The binder, an antibody Fv, covered a stretch of β-sheet on the ribosomal silencing factor RsfS from Bacteroidota, together with the loops and helices around it. This surface mixed aromatic and aliphatic side chains with polar groups and exposed backbone.

Target sequence: MNQRLDVIVDAMQDIKAKNIVKIDLRKLTDRPTDFFVVCEGESVTQVASIADNIQMRLKRELSEHPKSVNGGLVAKWVCLDYFDTIIHVFYPETRAFYELEDLWSDGEFTTYEDV

Starting design: VH: EVQLVESGGGLVQPGGSLRLSCAASGFTFSSSLMNWVRQAPGKGLEWVGEILNYSFGYTTHYAESVKGRFTISRDDSKNSLYLQMNSLKTEDTAVYYCARKNFGVYYDDDYDYSFDPWGQGTTVTVSS VL: DIVMTQTPLSLSVTPGQPASISCKSSQSLQFSNGKSFLNWVLQKPGQSPQRLIYEASNRASGVPDRFSGSGSGTDFTLKISRVEAEDVGVYYCMQLLLGITFGQGTKLEIK

Computed backbone of the complex, before any changes:
């Protein structure tokens, strides 16, 4: 819903995440979830900080907890599963390699300004 | 108990199509990262492609030699992995293995990044 | 793609003698936590590949302690301290840091 998505994007911006994109998947029959929110951090430490801030903000402001937190211990790609929304925090090389957005290019894309 | 079983191999003419299946048991398939690897007669192992789980958006990646011709898919409700092979070439003749890529959870240091298990393989022969 | 290069491509070893296989990657396989995403697998004659070493140096369950892996960054080595008849097969290194690629394989035979 809009309030959760707004908190997620704002939490990403707090930590200076880059290339923030929301993908609305609700019209796709094979969708894994309703929304992806995707961004990147420029270092492994920043990727972890972005992911931690999103979790903290959703917990404190909306009392929401993830169903699961997935990703390699390598911290190059973290997935936060919030049931109808999956949040992807990438290192840039990993984002380019896997091309998540190309696979789901039939979704409705919203881009957000870097801060 | 952890097991992968490939099927669907056979003889096919160049330009033809074939669909391989891999049945999984003994582990949580839906959270697993799955791969196809092939081995031409007398040759080494060649990675074919990977499909990630639903949390990673079911993203796929393919070896350049098969990109555009092969499609990996999965059905988590059936614990099954698939390889759709189109426009087959004689160079695609190989034993095809499915394999699970082991993967840790965020912040967990108790994982091993490796392929385990491997299936027993299914043979595809592309010949006139 | 990360290219994996193995040497030698073939080994013939007298039982009880050591063997050593080198694997080099075109870029570092080391992640920020110090772990290297390099595996060794063994394919015995007529069998599917099986896991041998993960994270460059950790033996998989059931692997004898005569097998050891070492190295970091771009240079890795698999050693067998005393080769036995059951060790015959083809040894592959593989990287899992970004996608998956295999070395060419090293065939180990007994003299």
């Amino acid at each position: 819903m809009n309030q959760r998505l707004d908190v997620i994007v704002d939490a990403m911006q707090d930590i200076k995440a880059k290339n923030i994109v929301k993908i609305d998947l609700r019209k796709l029959t094979d969708r894994p979830t309703d929304f992806f929110v995707v961004c990147e951090g420029e270092s492994v430490t920043q990727v972890a900080s972005i992911a931690d801030n999103i979790q903290m903000r959703l917990k404190r402001e909306l009392s929401e907890h993830p169903k699961s937190v997935n990703g390699g211990l390598v911290a190059k790609w973290v997935c936060l599963d919030y049931f109808d929304t999956i949040i992807h925090v990438f290192y840039p090389e990993t984002r380019a390699f896997y091309e998540l957005e190309d696979l789901w290019s039939d979704g409705e894309f919203t881009t957000y300004e870097d801060v | 108990e952890v097991q992968l079983v490939e099927s669907g191999g056979g003889l096919v003419q160049p330009g033809g199509s074939l669909r391989l299946s891999c049945a999984a048991s003994g582990f949580t398939f839906s959270s697993s990262l799955m791969n196809w690897v092939r081995q031409a007669p007398g040759k080494g192992l060649e990675w074919v492609g990977e499909i990630l789980n639903y949390s990673f958006g079911y993203t796929t990646h393919y070896a350049e030699s098969v990109k555009g011709r092969f499609t990996i898919s999965r059905d988590d409700s059936k614990n099954s992995l698939y390889l759709q092979m189109n426009s087959l070439k004689t160079e695609d003749t190989a034993v095809y293995y499915c394999a699970r890529k082991n993967f840790g959870v965020y912040y967990d240091d108790d994982y091993d990044y490796s392929f385990d298990p491997w299936g027993q393989g299914t043979t595809v022969t592309v010949s006139s | 793609d990360i290219v994996m290069t193995q040497t030698p491509l073939s080994l013939s070893v007298t039982p009880g003698q050591p063997a050593s296989i080198s694997c080099k990657s075109s870029q570092s396989l080391q992640f920020s936590n110090g772990k290297s995403f390099l595996n060794w697998v063994l394919q015995k004659p007529g069998q599917s590949p099986q896991r041998l070493i993960y994270e460059a140096s950790n033996r998989a369950s059931g692997v004898p302690d005569r097998f050891s892996g070492s190295g970091s960054g771009t240079d890795f080595t698999l050693k067998i301290s005393r080769v036995e008849a059951e060790d015959v097969g083809v040894y592959y290194c593989m990287q899992l840091l970004l996608g998956i690629t295999f070395g060419q394989g090293t065939k180990l035979e007994i003299k």

Every structure and every gain or loss described here was estimated by computation, not measured. Residues are numbered sequentially along each chain; binder residues are marked VH or VL, and all others belong to the target.

In the starting design, CDR-H2 lay across target Asn70, Trp77, Cys79 and Asp81 and reached Trp104. CDR-H3 met Val69, Gly71 and Val78, while VL touched the loop around Val74 and the helix bearing Glu93 and Phe97. Each candidate was made from the working design, the best one up to that point.

Candidate 1 combined VH Phe56Ile with VL Gln27Arg/Leu98Phe. VH Phe56 had rested against Asn70, Gly71, Trp77 and Cys79, VL Gln27 had grazed Glu93, and VL Leu98 had lain on Glu93 and Phe97. The candidate was predicted to bind far worse. It could not be placed reliably on the target, but reshaping two packed side chains at once may have spoiled the fit.

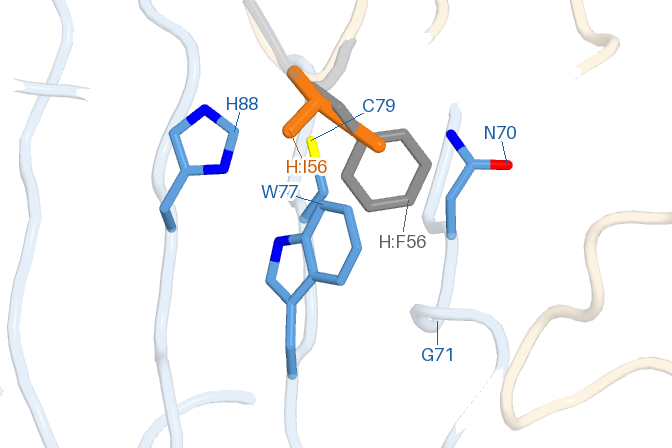
VH Phe56Ile is shown with the old side chain in gray, the new one in orange, and target residues including Trp77 and Cys79 in blue. Here and below, any dashes link polar atoms that lie close in one sampled model; the text counts only contacts that most of the models share.

Candidate 2 carried VH Tyr106Ile/Asp108Ile and VL Leu98Met. VH Tyr106 had contacted Val69 and Val78 and shared a backbone hydrogen bond with Gly71, VH Asp108 had no regular partner, and VL Leu98 had met Glu93 and Phe97. These edits were expected to hurt. The binding geometry was uncertain, and no single edit could be blamed.

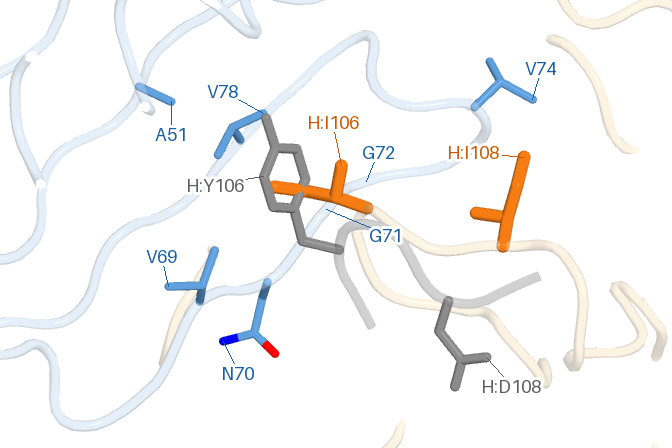
VH Tyr106Ile/Asp108Ile is drawn with target Val69, Gly71 and Val78.

Candidate 3, VH Glu50Gly, removed a side chain that had only brushed Tyr98. It was inferior by the score and gave no dependable model of the complex. So faint a contact does not explain the loss, though glycine may have loosened the base of CDR-H2.

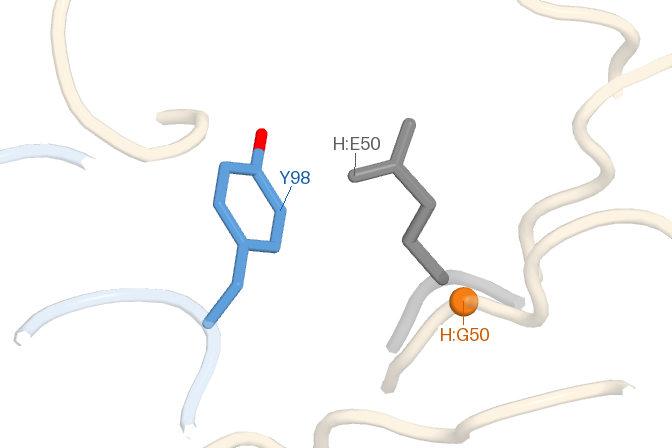
VH Glu50Gly is overlaid on the working design's pose beside target Tyr98.

Candidate 4 joined VH Gly57Leu/Asp109Met to VL Gly99Phe. The backbone of VH Gly57 had hydrogen-bonded to Trp104, VH Asp109 had made no lasting contact, and VL Gly99 had skimmed Phe97 and Tyr98. The combination was predicted to be damaging. Its contacts were unresolved, but either former glycine site may have lacked room for a bulky side chain.

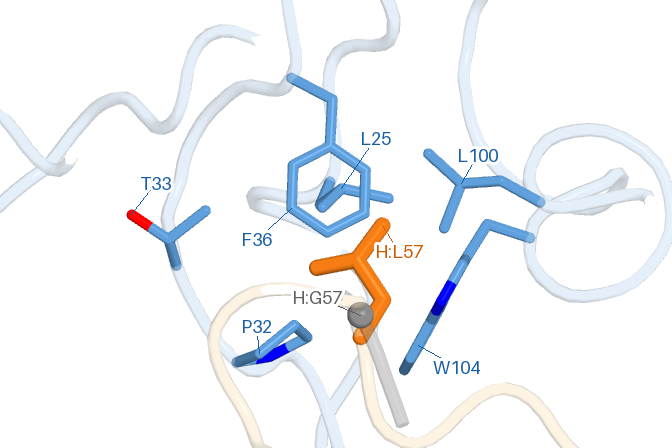
VH Gly57Leu is overlaid on the working design's pose among target Pro32, Phe36 and Trp104.

In candidate 5, VH Phe56Leu alone replaced the ring lying against Asn70, Gly71, Trp77 and Cys79. Predicted binding was worse, and no clear placement emerged. Since leucine is also hydrophobic, the site probably depended on the size and flat shape of the phenyl ring.

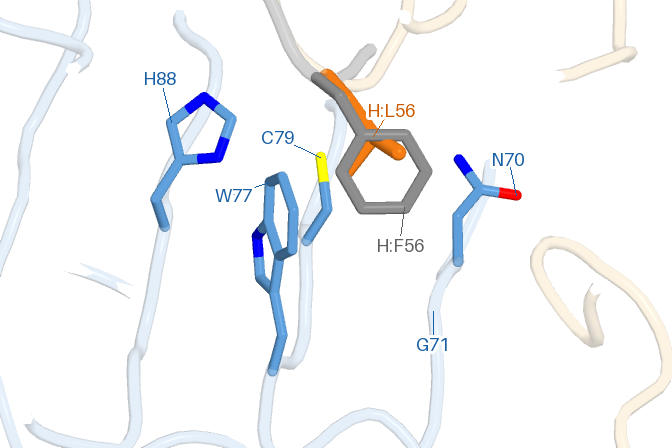
VH Phe56Leu appears with target Asn70, Trp77 and Cys79.

Candidate 6, VH Phe56Trp/Tyr107Ala/Tyr113Leu, enlarged that same ring and replaced two tyrosines. VH Tyr107 had lightly touched Ala48, Asp52 and Leu73, and VH Tyr113 had grazed Val74. The set was expected to hurt. With no trustworthy structure, crowding by the tryptophan could not be separated from loss of the tyrosines.

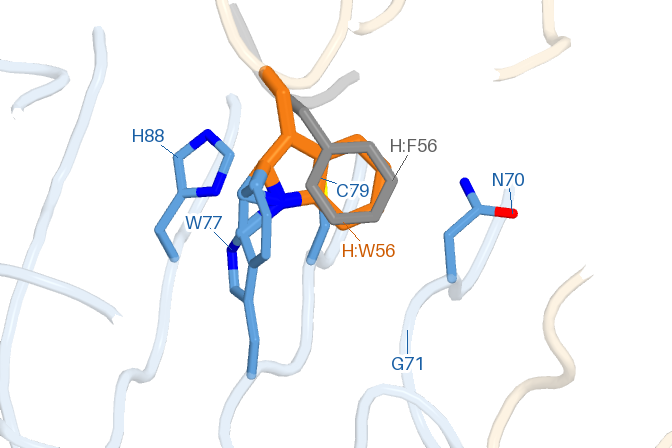
VH Phe56Trp is shown near target Trp77, Cys79 and His88.

Candidate 7 made only VH Gly57Tyr, at the residue whose backbone bonded to Trp104. The edit was predicted to be damaging, and the new contacts could not be assigned. Glycine fits tight spaces and adopts backbone angles that other residues resist, and either property may have mattered.

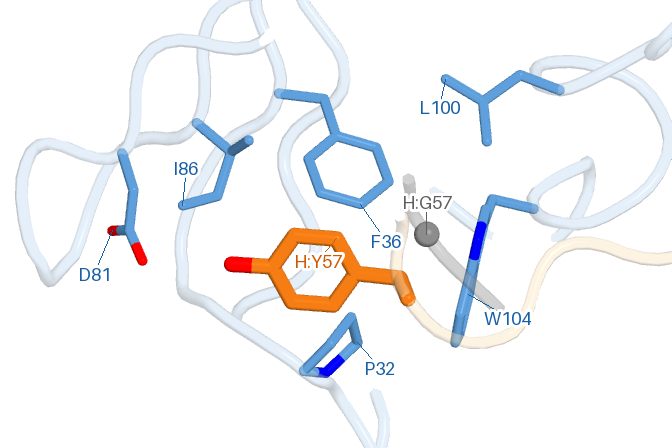
VH Gly57Tyr is drawn with target Phe36, Leu100 and Trp104.

Candidate 8, VH Gly57Trp, placed a still larger ring at this contact with Trp104. It was predicted to bind worse and had no well-defined position on the target. Together with the leucine and tyrosine variants, it suggested that the site had little tolerance for bulk.

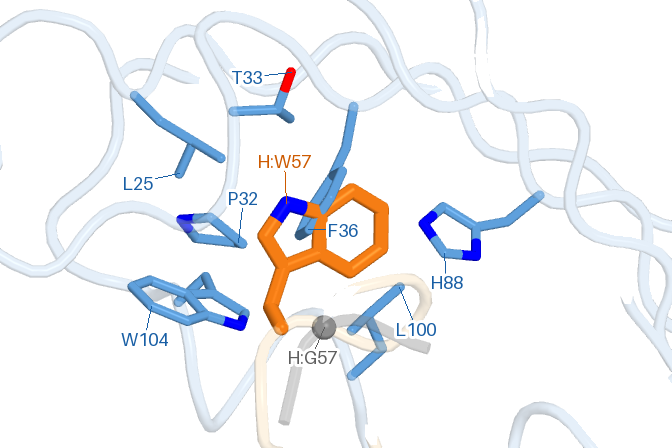
VH Gly57Trp is overlaid on the working design's pose near target Phe36, His88 and Trp104.

Candidate 9 combined VH Phe56His/Phe103Val with VL Leu97Asp. VH Phe56 had occupied the patch around Trp77, VH Phe103 had leaned on Gly71, and VL Leu97 had just reached Lys76. By the score it was far inferior. No reliable complex was obtained; a polar ring at VH position 56 was one plausible cause, but the edits could not be judged separately.

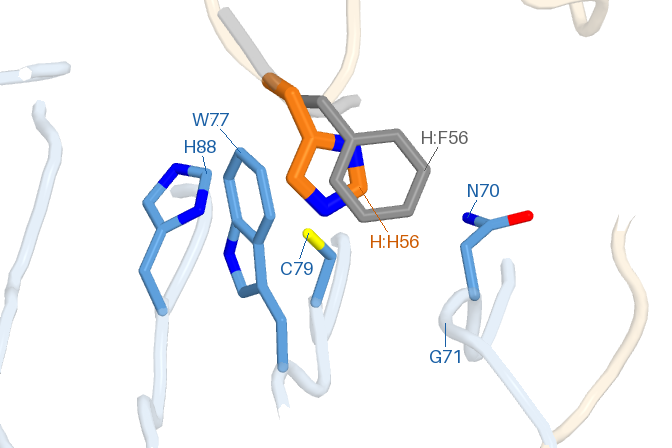
VH Phe56His is overlaid on the working design's pose with target Asn70, Trp77 and Cys79.

Candidate 10, VH Phe56Leu/Tyr106Met/Tyr113Val, replaced rings that had respectively met the Trp77 patch, covered Val69 and Val78, and brushed Val74. Worse binding was predicted, with the interface left undefined. VH Phe56Leu had already been unfavorable alone and may have accounted for the result.

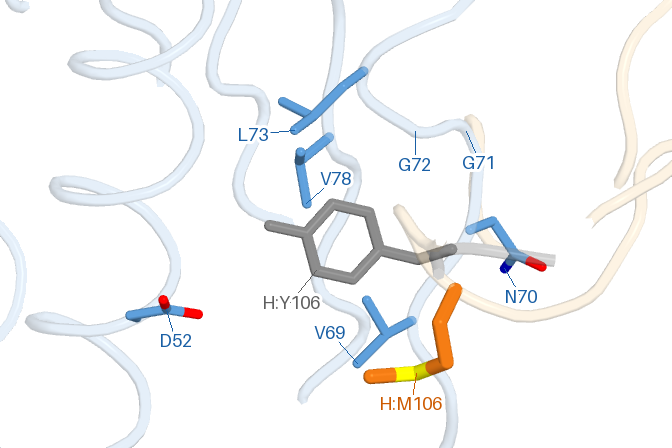
VH Tyr106Met appears beside target Val69, Gly71 and Val78.

Candidate 11 was VH Tyr54Lys/Tyr106Phe/Asp108Glu. VH Tyr54 had hydrogen-bonded to Asp81 and rested on Ile86, VH Tyr106 had engaged Val69, Gly71 and Val78, and VH Asp108 had lacked a steady partner. The edits were expected to hurt, and their contacts remained uncertain. Lysine could in principle pair with Asp81, but it may have been a poor substitute for a ring against Ile86.

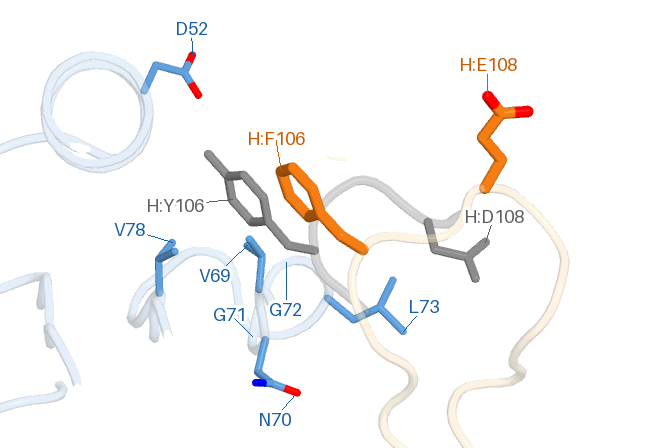
VH Tyr106Phe/Asp108Glu is shown with target Asp52, Val69 and Val78.

Candidate 12, VH Thr59Pro, altered a residue nestled against Leu100 and Leu103. It was inferior by the score and yielded no credible binding arrangement. Proline restricts the backbone and lacks an amide hydrogen, so it may have distorted CDR-H2.

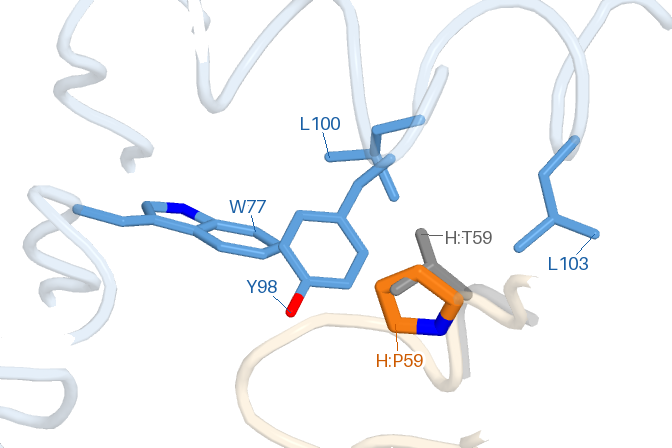
VH Thr59Pro is drawn with target Tyr98, Leu100 and Leu103.

Candidate 13, VH Tyr111Leu, changed a residue with no persistent target contact. The edit was predicted to be damaging, and the complex could not be modelled with confidence. Contacts offered no explanation, although the ring may have supported the shape of CDR-H3. The starting design thus remained the working design.

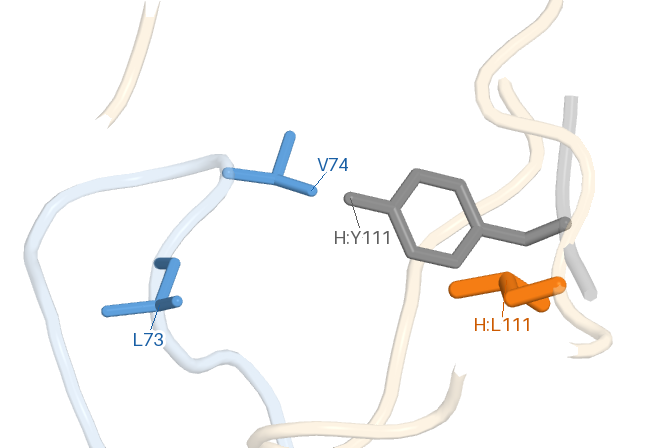
VH Tyr111Leu appears with target Leu73 and Val74.

Candidate 14, VH Ser55Thr, added a methyl group to a residue that had touched Asn70 and hydrogen-bonded to it. It was predicted to bind better and became the working design. The threonine lost the hydrogen bond but lay against both Asn70 and Cys79, suggesting that fuller packing was worth more here than the polar link.

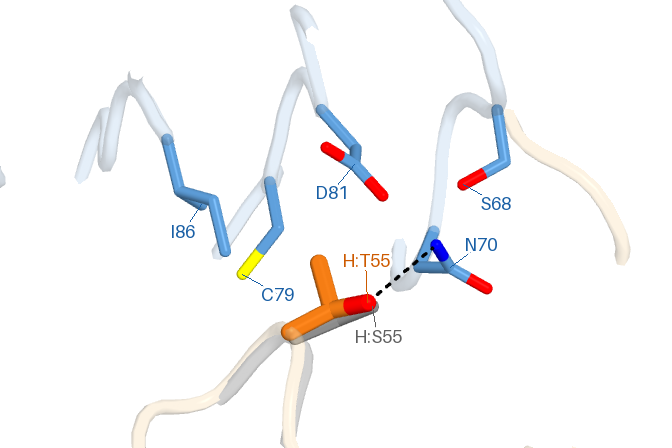
VH Ser55Thr is shown beside target Asn70, Cys79 and Asp81.

Candidate 15 made only VL Leu97Asp, at a leucine with no steady contact in this working design. The edit was expected to help and was carried forward. The aspartate formed a salt bridge with Lys76, the likely source of the gain. Elsewhere, VH Tyr107 came to rest on Gln55, while VH Thr55 lost its packing with Asn70, VH Phe56 with Gly71, and VL Phe31 with Leu73. The same edit had been present in candidate 9, where its companions probably masked any benefit.

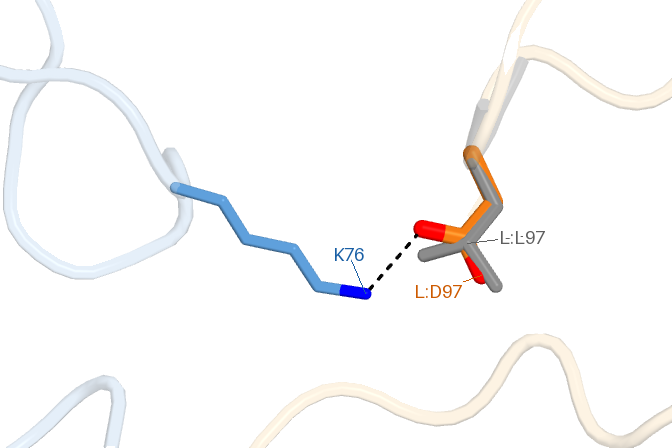
VL Leu97Asp is drawn with target Lys76.

Candidate 16 was VH Leu33Trp/Phe103Val/Val105Asp. VH Leu33 had no regular partner, VH Phe103 by then lay on Asn70, and VH Val105 grazed Val69. The candidate was superior by the score, and all three edits entered the working design. VH Trp33 only brushed Trp77 and Tyr98, VH Val103 made no lasting contact, and VH Asp105 just reached Val69.

Other residues shifted more. VH Tyr54 gained packing against Pro32 and a hydrogen bond to Lys67, VH Thr59 exchanged Leu100 and Leu103 for Tyr98, and VH Tyr107 lost its packing with Gln55. The benefit may have come from a resettling of the loops, and no one edit could be credited.

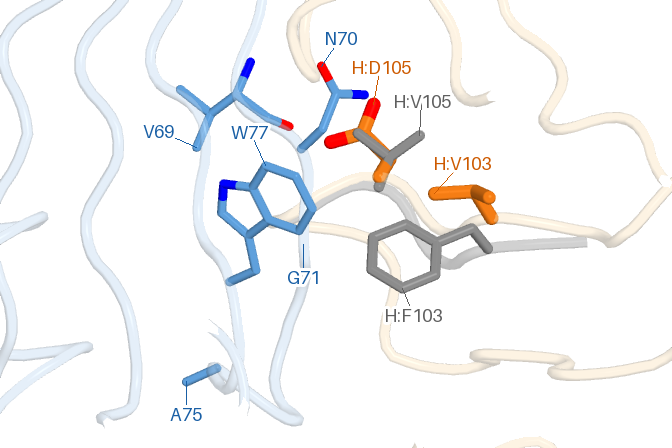
VH Phe103Val/Val105Asp appears with target Val69, Asn70 and Gly71.

Candidate 17, VL Asp97Leu, restored leucine in place of the aspartate paired with Lys76. It was predicted to bind worse, so the aspartate stayed. The leucine merely skimmed Val74, and both the salt bridge and a backbone hydrogen bond between VH Gly104 and Gly71 disappeared. This supported the inference that the position benefited from a negative charge.

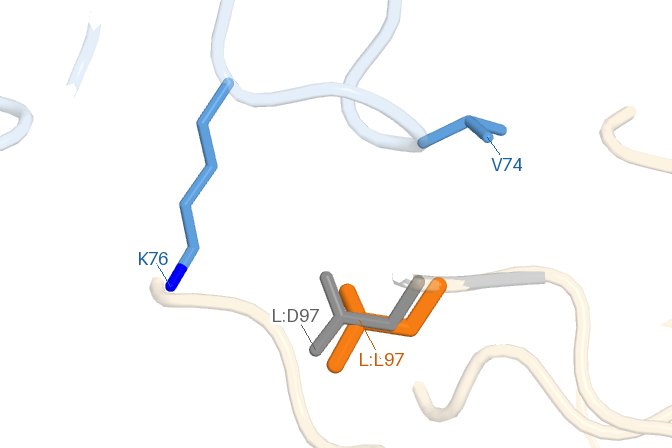
VL Asp97Leu is shown with target Val74 and Lys76.

The best design overall was candidate 16, which carried VH Leu33Trp/Ser55Thr/Phe103Val/Val105Asp and VL Leu97Asp. It was predicted to bind far better than the start, and its interface was modelled with confidence.

Final design: VH: EVQLVESGGGLVQPGGSLRLSCAASGFTFSSSWMNWVRQAPGKGLEWVGEILNYTFGYTTHYAESVKGRFTISRDDSKNSLYLQMNSLKTEDTAVYYCARKNVGDYYDDDYDYSFDPWGQGTTVTVSS VL: DIVMTQTPLSLSVTPGQPASISCKSSQSLQFSNGKSFLNWVLQKPGQSPQRLIYEASNRASGVPDRFSGSGSGTDFTLKISRVEAEDVGVYYCMQLDLGITFGQGTKLEIK

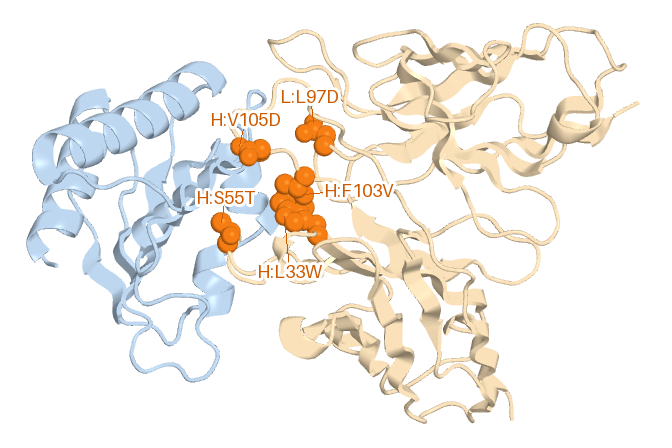
The whole final complex is shown with the target in pale blue, the binder in pale orange, and side chains that differ from the start as orange spheres.

Against this target, the predictions favored an interface built around CDR-H2. They preferred phenylalanine at VH 56 against Trp77 and Cys79, threonine at VH 55 beside Cys79, and glycine at VH 57, where the backbone bonded to Trp104. VH Leu52 supplied packing against Trp77 and Tyr98, and VH Tyr54 combined ring contacts with hydrogen bonds to Lys67 and Asp81.

Around this core, the predictions favored an acidic side chain at VL 97 opposite Lys76. The best model also kept VH Tyr106 on Val69 and Val78, backbone hydrogen bonds from CDR-H3 to Val69 and Gly71, and VL Leu98 on Glu93 and Phe97, although none of these was tested in isolation. The predictions argued against bulky residues at VH 57, replacement of the phenyl ring at VH 56, and proline at VH 59. They also favored keeping VH Glu50 and VH Tyr111, which appeared to matter despite having little contact with the target.